# Shaping a minibinder against a DUF488 protein

The target is a DUF488 domain-containing protein from Chloroflexota, and the sequence used may be one domain of it.

Target sequence: MALDRKRRRIVTRPAEEIDFYTVGYQGRDIVSFVASLTQARVETLLDIRFTPVSMYKPAFSRKNLETALSAAGIDYLHMPDLGVPSEVRKQAAQSGRRSDIWAWYDEYVVSRFAEGNLDWFFNSANHPIAMMCVERDPRDCHRHLLADALSRHGLISRDI

The binder is a helical protein of 63 residues.

Starting design: MSKEELYDAIFERLMDDASDEEILEFAEWLDAGGSSTASLSEAYALDDEQFMKVFNEFKEAVQ

The target's site combines loops (Tyr25 to Gly27, Thr51 to Lys57, Val134 and Glu135) with a helical stretch from Ser86 to Gln94. All structures and outcomes here are computed predictions, and none comes from an experiment. Every swap is in the binder, and each variant is built on and compared with the working design, the best so far.

## Helix 1 and the edge of helix 4

In helix 1, Lys3 rests against target Tyr56 and Glu12 against target Ser86. Is K3M/E12L predicted to enhance binding?

Result: No, it is greatly diminished. The variant has no reliable docked position. Both swaps trade a charge for a hydrophobic side chain, which may suit these spots poorly, but neither can be blamed alone.

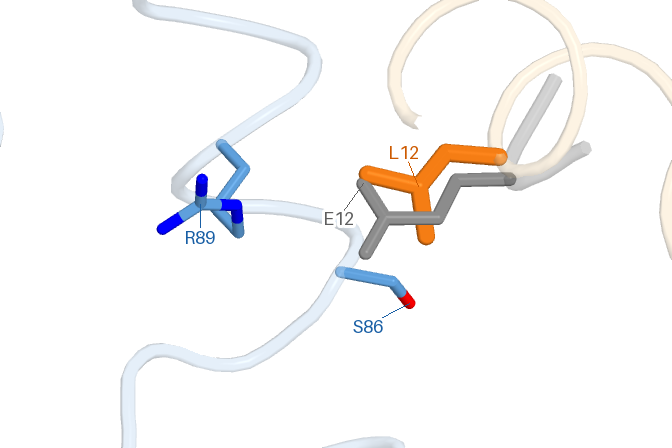
E12L beside target Ser86 and Arg89, with the old side chain gray, the new one orange and target residues blue. Each close-up shows one of several predicted models, with close polar atoms joined by dashes; only those that persist from model to model count as bonds in the text.

Asp8, in helix 1, only grazes target Tyr25, Val53, Ser54, Met55 and Val134. Is D8N expected to be a help, a hindrance or neither?

Result: A large hindrance. The binding pose becomes uncertain. An amide replaces an acid of nearly the same shape, and the contacts do not explain the loss.

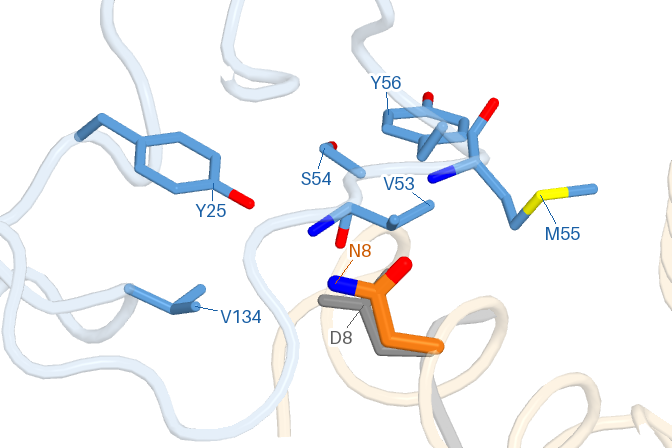
D8N laid onto the earlier design's pose, near target Tyr25, Ser54 and Met55.

Glu4, in helix 1, packs against target Tyr25, Gln26, Tyr56 and Lys57, hydrogen-bonds to the Gly27 backbone and forms a salt bridge with Lys57. Asp48, in helix 4, pairs with target Lys90. True or false: E4Q/D48Y strengthens predicted binding.

Result: False; it gets far weaker. No dependable complex emerges. Neither new side chain can form a salt bridge with lysine, a likely cost, though the two effects cannot be separated.

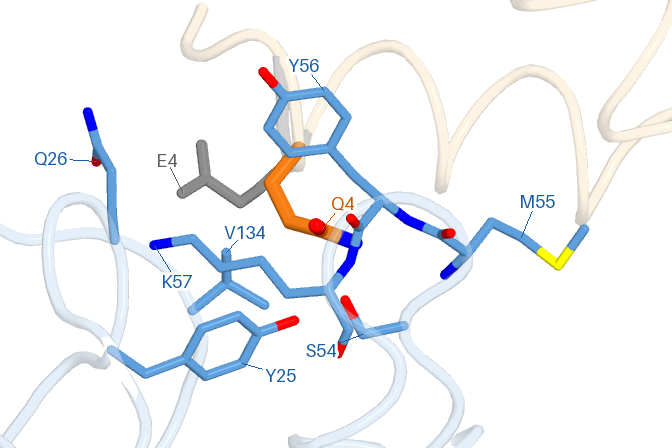
E4Q laid onto the earlier design's pose, near target Tyr25, Gln26, Tyr56 and Lys57.

Lys3 lies against target Tyr56, while Asp47, in a loop, brushes target Gln94. How does K3Q/D47S rate for predicted binding?

Result: Very harmful, most likely. The binder finds no convincing placement. Lysine's long chain and charge can suit an aromatic neighbor, so losing it may matter, but the Asp47 swap could also be responsible.

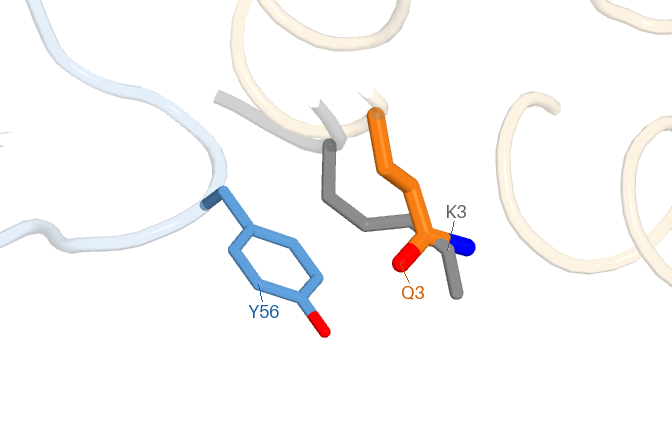
K3Q beside target Tyr56.

## The middle of helix 1

Phe11 packs against target Val53 and Met55, while Glu60, in helix 4, has no lasting target contact. Does F11Y/E60K strengthen the binder's modelled hold?

Result: Yes, it does. Tyr11 keeps those contacts and also reaches target Thr51, a plausible neighbor for a ring with a polar tip. Lys60 makes no steady contact, yet its charge reversal may contribute. Both swaps enter the working design.

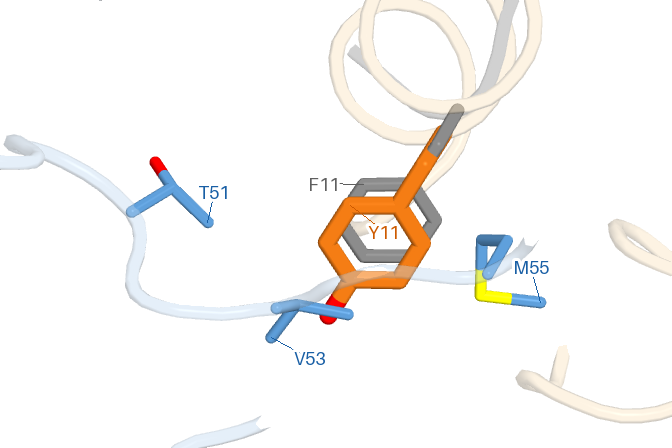
F11Y with target Thr51, Val53 and Met55.

Asp8 still sits loosely by target Tyr25, Val53 to Met55 and Val134, and Ala32, in helix 2, is off the interface. What is the expected binding outcome of D8E/A32S?

Result: Probably much diminished binding. The pose is no longer trustworthy. A longer acid may crowd the target's loops, or serine may unsettle helix 2.

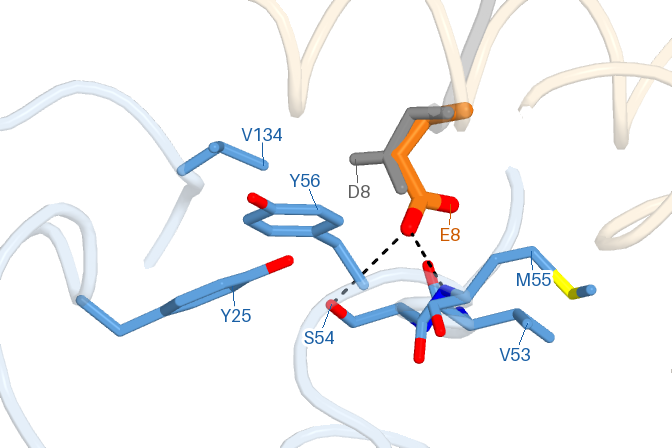
D8E near target Tyr25, Ser54, Met55 and Val134.

Arg13 leans on target Lys90 despite their like charges, and Asp47 just reaches target Gln94. Is predicted binding enhanced by R13N/D47P?

Result: No, it is sharply diminished. No clear docking remains. Removing a repulsion sounds helpful, but asparagine is shorter and less suited to a helix than arginine, which might outweigh the relief. Proline's share is unknown.

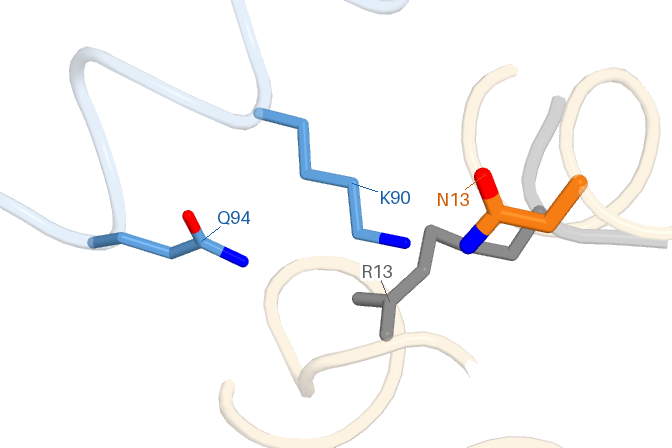
R13N near target Lys90 and Gln94.

Asp8 skims target Tyr25 and Met55 and their neighbors, in a working design that now carries Tyr11 and Lys60. What is the predicted verdict on D8N here: help, hindrance or neither?

Result: A help. Asn8 hydrogen-bonds to target Tyr25 and the Met55 backbone, and binder Glu12 gains a hydrogen bond to target Ser86. An amide can donate as well as accept hydrogen bonds, which may suit these loops. The same swap fared badly on the starting design, so its benefit appears to depend on Tyr11, Lys60 or both. Asn8 is kept.

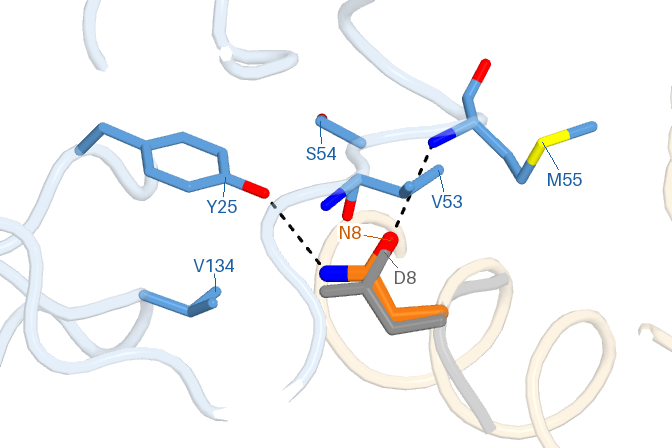
D8N among target Tyr25, Val53, Ser54, Met55 and Val134.

## The start of the chain and helix 4

Glu5, in helix 1, presses against target Glu135, bringing negative charges together. True or false: E5S improves computed binding.

Result: True, it improves. Ser5 hydrogen-bonds to Glu135, so the gain probably comes from turning a repulsion into an attraction. The salt bridge from Glu5 to target Arg98, seen in the starting design, was already absent. Ser5 joins the working design.

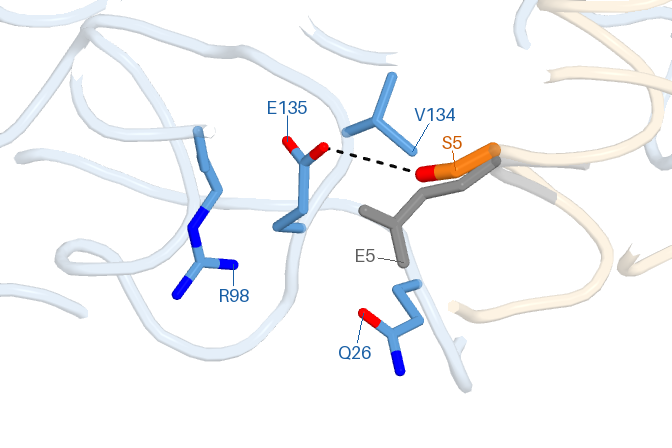
E5S near target Gln26, Arg98, Val134 and Glu135.

Glu4 nestles among target Tyr25, Gln26 and Tyr56, bonding to the Gly27 backbone and pairing with Lys57. Rate the expected effect of E4H on binding.

Result: Severely harmful, most likely. The complex cannot be placed with confidence. This lone swap shows that position 4 matters, probably because a mostly neutral ring cannot reproduce the carboxylate's reach and charge.

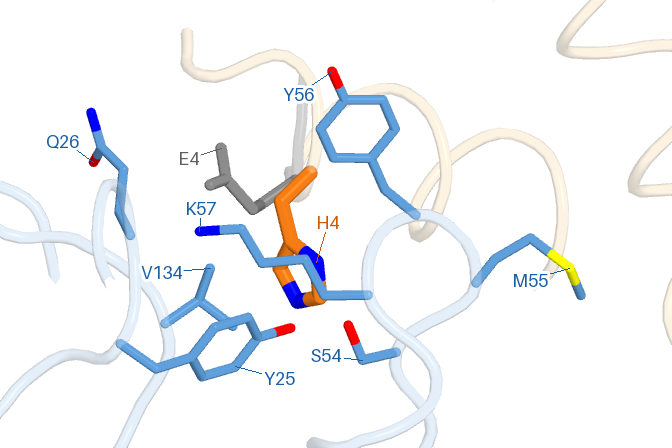
E4H laid onto the earlier design's pose, near target Tyr25, Gln26, Tyr56 and Lys57.

Gln50, in helix 4, makes no sustained contact with the target. Does Q50E tighten the predicted hold?

Result: No, it stays roughly where it was. Glu50 is also out of contact, so the added charge presumably finds no partner. The swap is not kept.

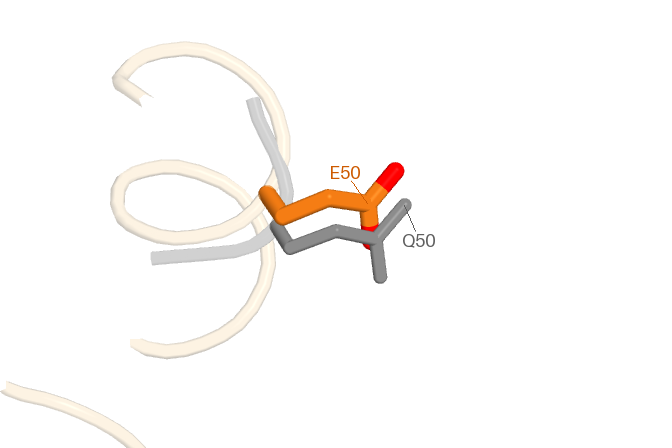
Q50E, with no target residue near enough to draw.

Ser2, just before helix 1, touches target Gln26, and Tyr7 packs against target Met55 and Tyr56. What binding outcome is expected from S2T/Y7R?

Result: Probably far weaker binding. The docking becomes unreliable. Arginine puts a charge where an aromatic ring covered largely nonpolar side chains, a plausible cause, although threonine is not tested separately.

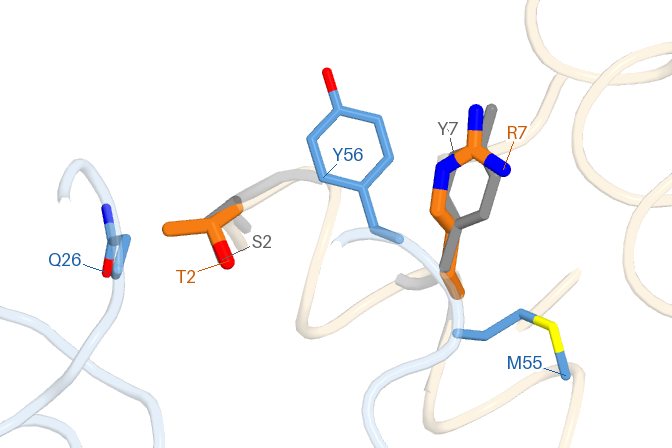
Y7R and S2T laid onto the earlier design's pose, near target Gln26, Met55 and Tyr56.

Val62, near the end of helix 4, lies outside the interface. Does V62T enhance modelled binding?

Result: No, it is essentially unaltered. Threonine has a similar shape and no steady target contact either, which fits the lack of effect. Val62 stays.

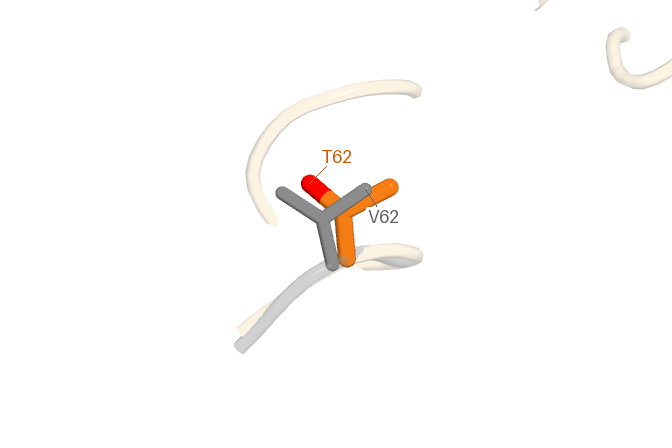
V62T, with no target residue within drawing range.

## Around target Ser86, Met55 and Lys57

Glu12 now hydrogen-bonds to target Thr51 and Ser86, packs against Ser86 and forms a salt bridge with Arg89. Should E12D help predicted binding, hinder it or do neither?

Result: It hinders. Asp12 keeps the packing and the salt bridge but loses the hydrogen bonds. The charge is unchanged, so the shorter reach is the likely problem.

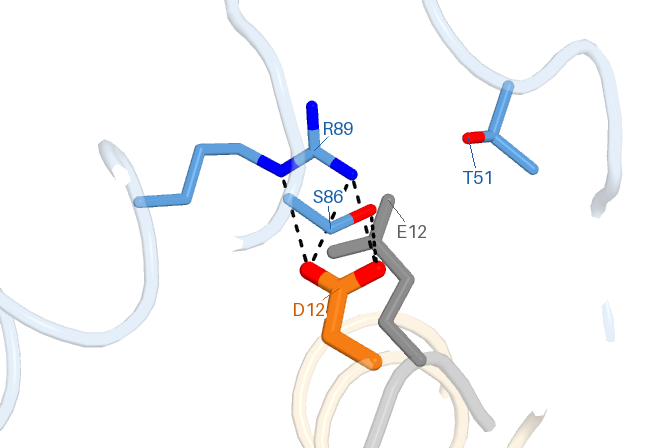
E12D with target Thr51, Ser86 and Arg89.

Asp20, in helix 2, scarcely meets target Met55, and Asp47 is only lightly in touch with target Gln94. True or false: D20Y/D47P is predicted to strengthen binding.

Result: True, binding improves. Tyr20 packs against Met55, while Pro47 remains marginal to Gln94. An aromatic ring suits methionine better than a carboxylate does, though proline could also help by stiffening its loop. Both are carried forward, so Pro47 is at least tolerated in this setting.

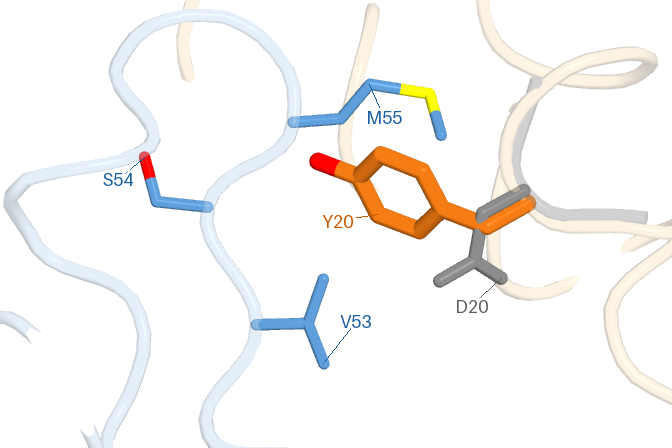
D20Y beside target Val53, Ser54 and Met55.

Glu4 retains its packing in the target's loops and its bonds to target Gly27 and Lys57, while the backbone of loop residue Leu46 hydrogen-bonds to target Gln94. How does E4I/L46M rate for computed binding?

Result: Very harmful, most likely. Ile4 keeps the packing and adds target Val134, but loses the hydrogen bond and salt bridge. Met46 preserves its backbone bond. Elsewhere, binder Ser2 leaves target Gln26, Asn8 loses its bond to target Tyr25, and Glu12 loses its bond to target Ser86 while settling against Thr51. Packing alone seems unable to replace the acid at position 4, although Met46 is not cleared.

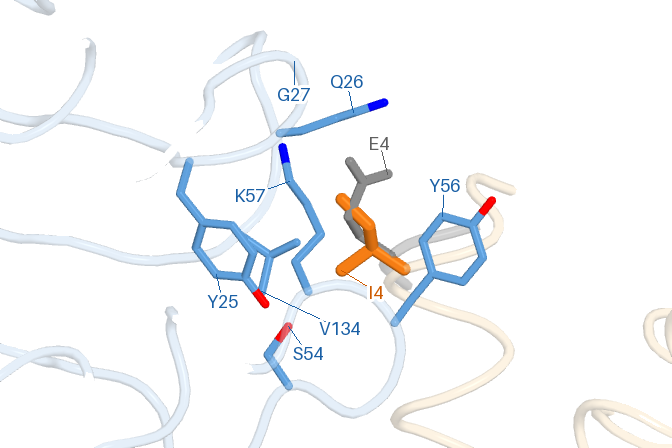
E4I among target Tyr25, Gln26, Gly27, Tyr56, Lys57 and Val134.

Glu12 links target Thr51, Ser86 and Arg89. What is the expected effect of E12Q on binding?

Result: Probably a steep decline. Gln12 still lies against Ser86, but the hydrogen bonds and salt bridge are gone. Glutamine keeps the length without the charge and fares worse than aspartate did, suggesting that both matter and charge matters more.

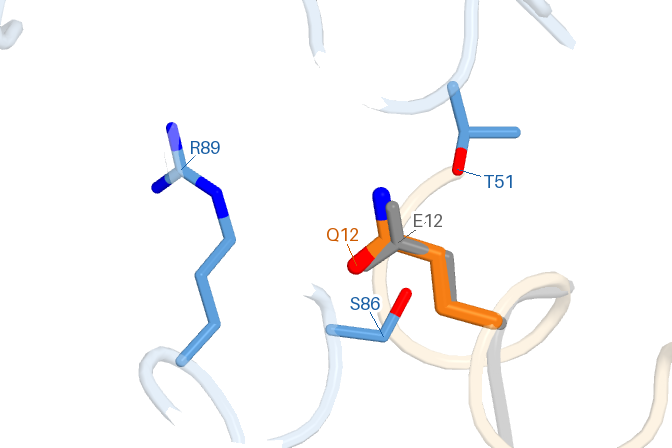
E12Q with target Thr51, Ser86 and Arg89.

Met15, in the loop after helix 1, grazes target Thr51 and Ser86, and Tyr20 packs against target Met55. Is predicted binding enhanced by M15L/Y20D?

Result: No, it is diminished. Leu15 makes no steady contact, Asp20 hardly reaches Met55, and binder Glu12 loses its hydrogen bond to target Thr51. This fits a useful role for Tyr20, but the Met15 swap may share the blame.

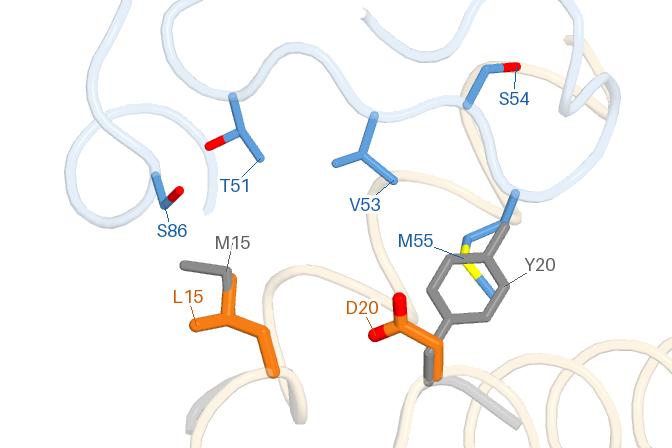
Y20D and M15L near target Thr51, Met55 and Ser86.

## What this target wants from a binder

The best design carries E5S/D8N/F11Y/D20Y/D47P/E60K. It is predicted to bind far better than the starting design, with a confidently modelled interface.

Final design: MSKESLYNAIYERLMDDASYEEILEFAEWLDAGGSSTASLSEAYALPDEQFMKVFNEFKKAVQ

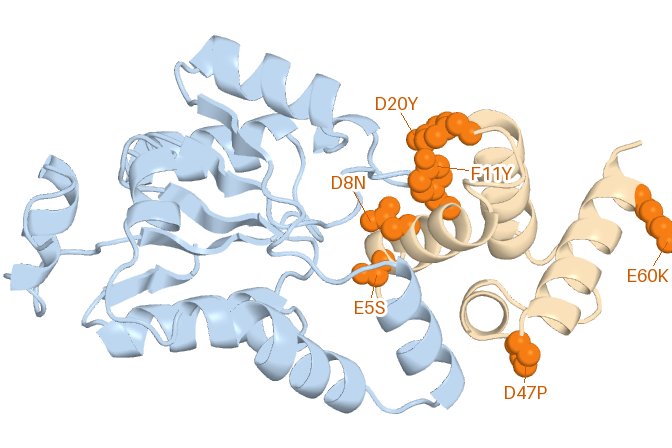
The final complex, with the target pale blue, the binder pale orange and side chains that differ from the start as orange spheres.

The predictions favor an interface carried mainly by helix 1. Position 4 wants glutamate, pairing with target Lys57 and bonding to the Gly27 backbone. Position 12 wants glutamate too, long enough to link target Thr51, Ser86 and Arg89. Serine at position 5 suits target Glu135. Asparagine at position 8 suits target Tyr25 and the Met55 backbone, though it helps only once Tyr11 and Lys60 are present.

Around target Met55, the models favor aromatic and hydrophobic cover from binder Tyr7, Tyr11, Tyr20, Ile23 and Leu24, although none is tested alone. Along the target's helix, the design retains Tyr44 and Ala45 against Ala93, the Leu46 backbone bond to Gln94 and the Asp48 salt bridge with Lys90.

The predictions argue against neutralizing either key glutamate, shortening Glu12 or placing an acid beside target Glu135. Replacing Lys3, Tyr7, Arg13 or Asp48 looks risky, though that evidence comes only from paired swaps. Conservative changes at positions 50 and 62, away from the target, offer little.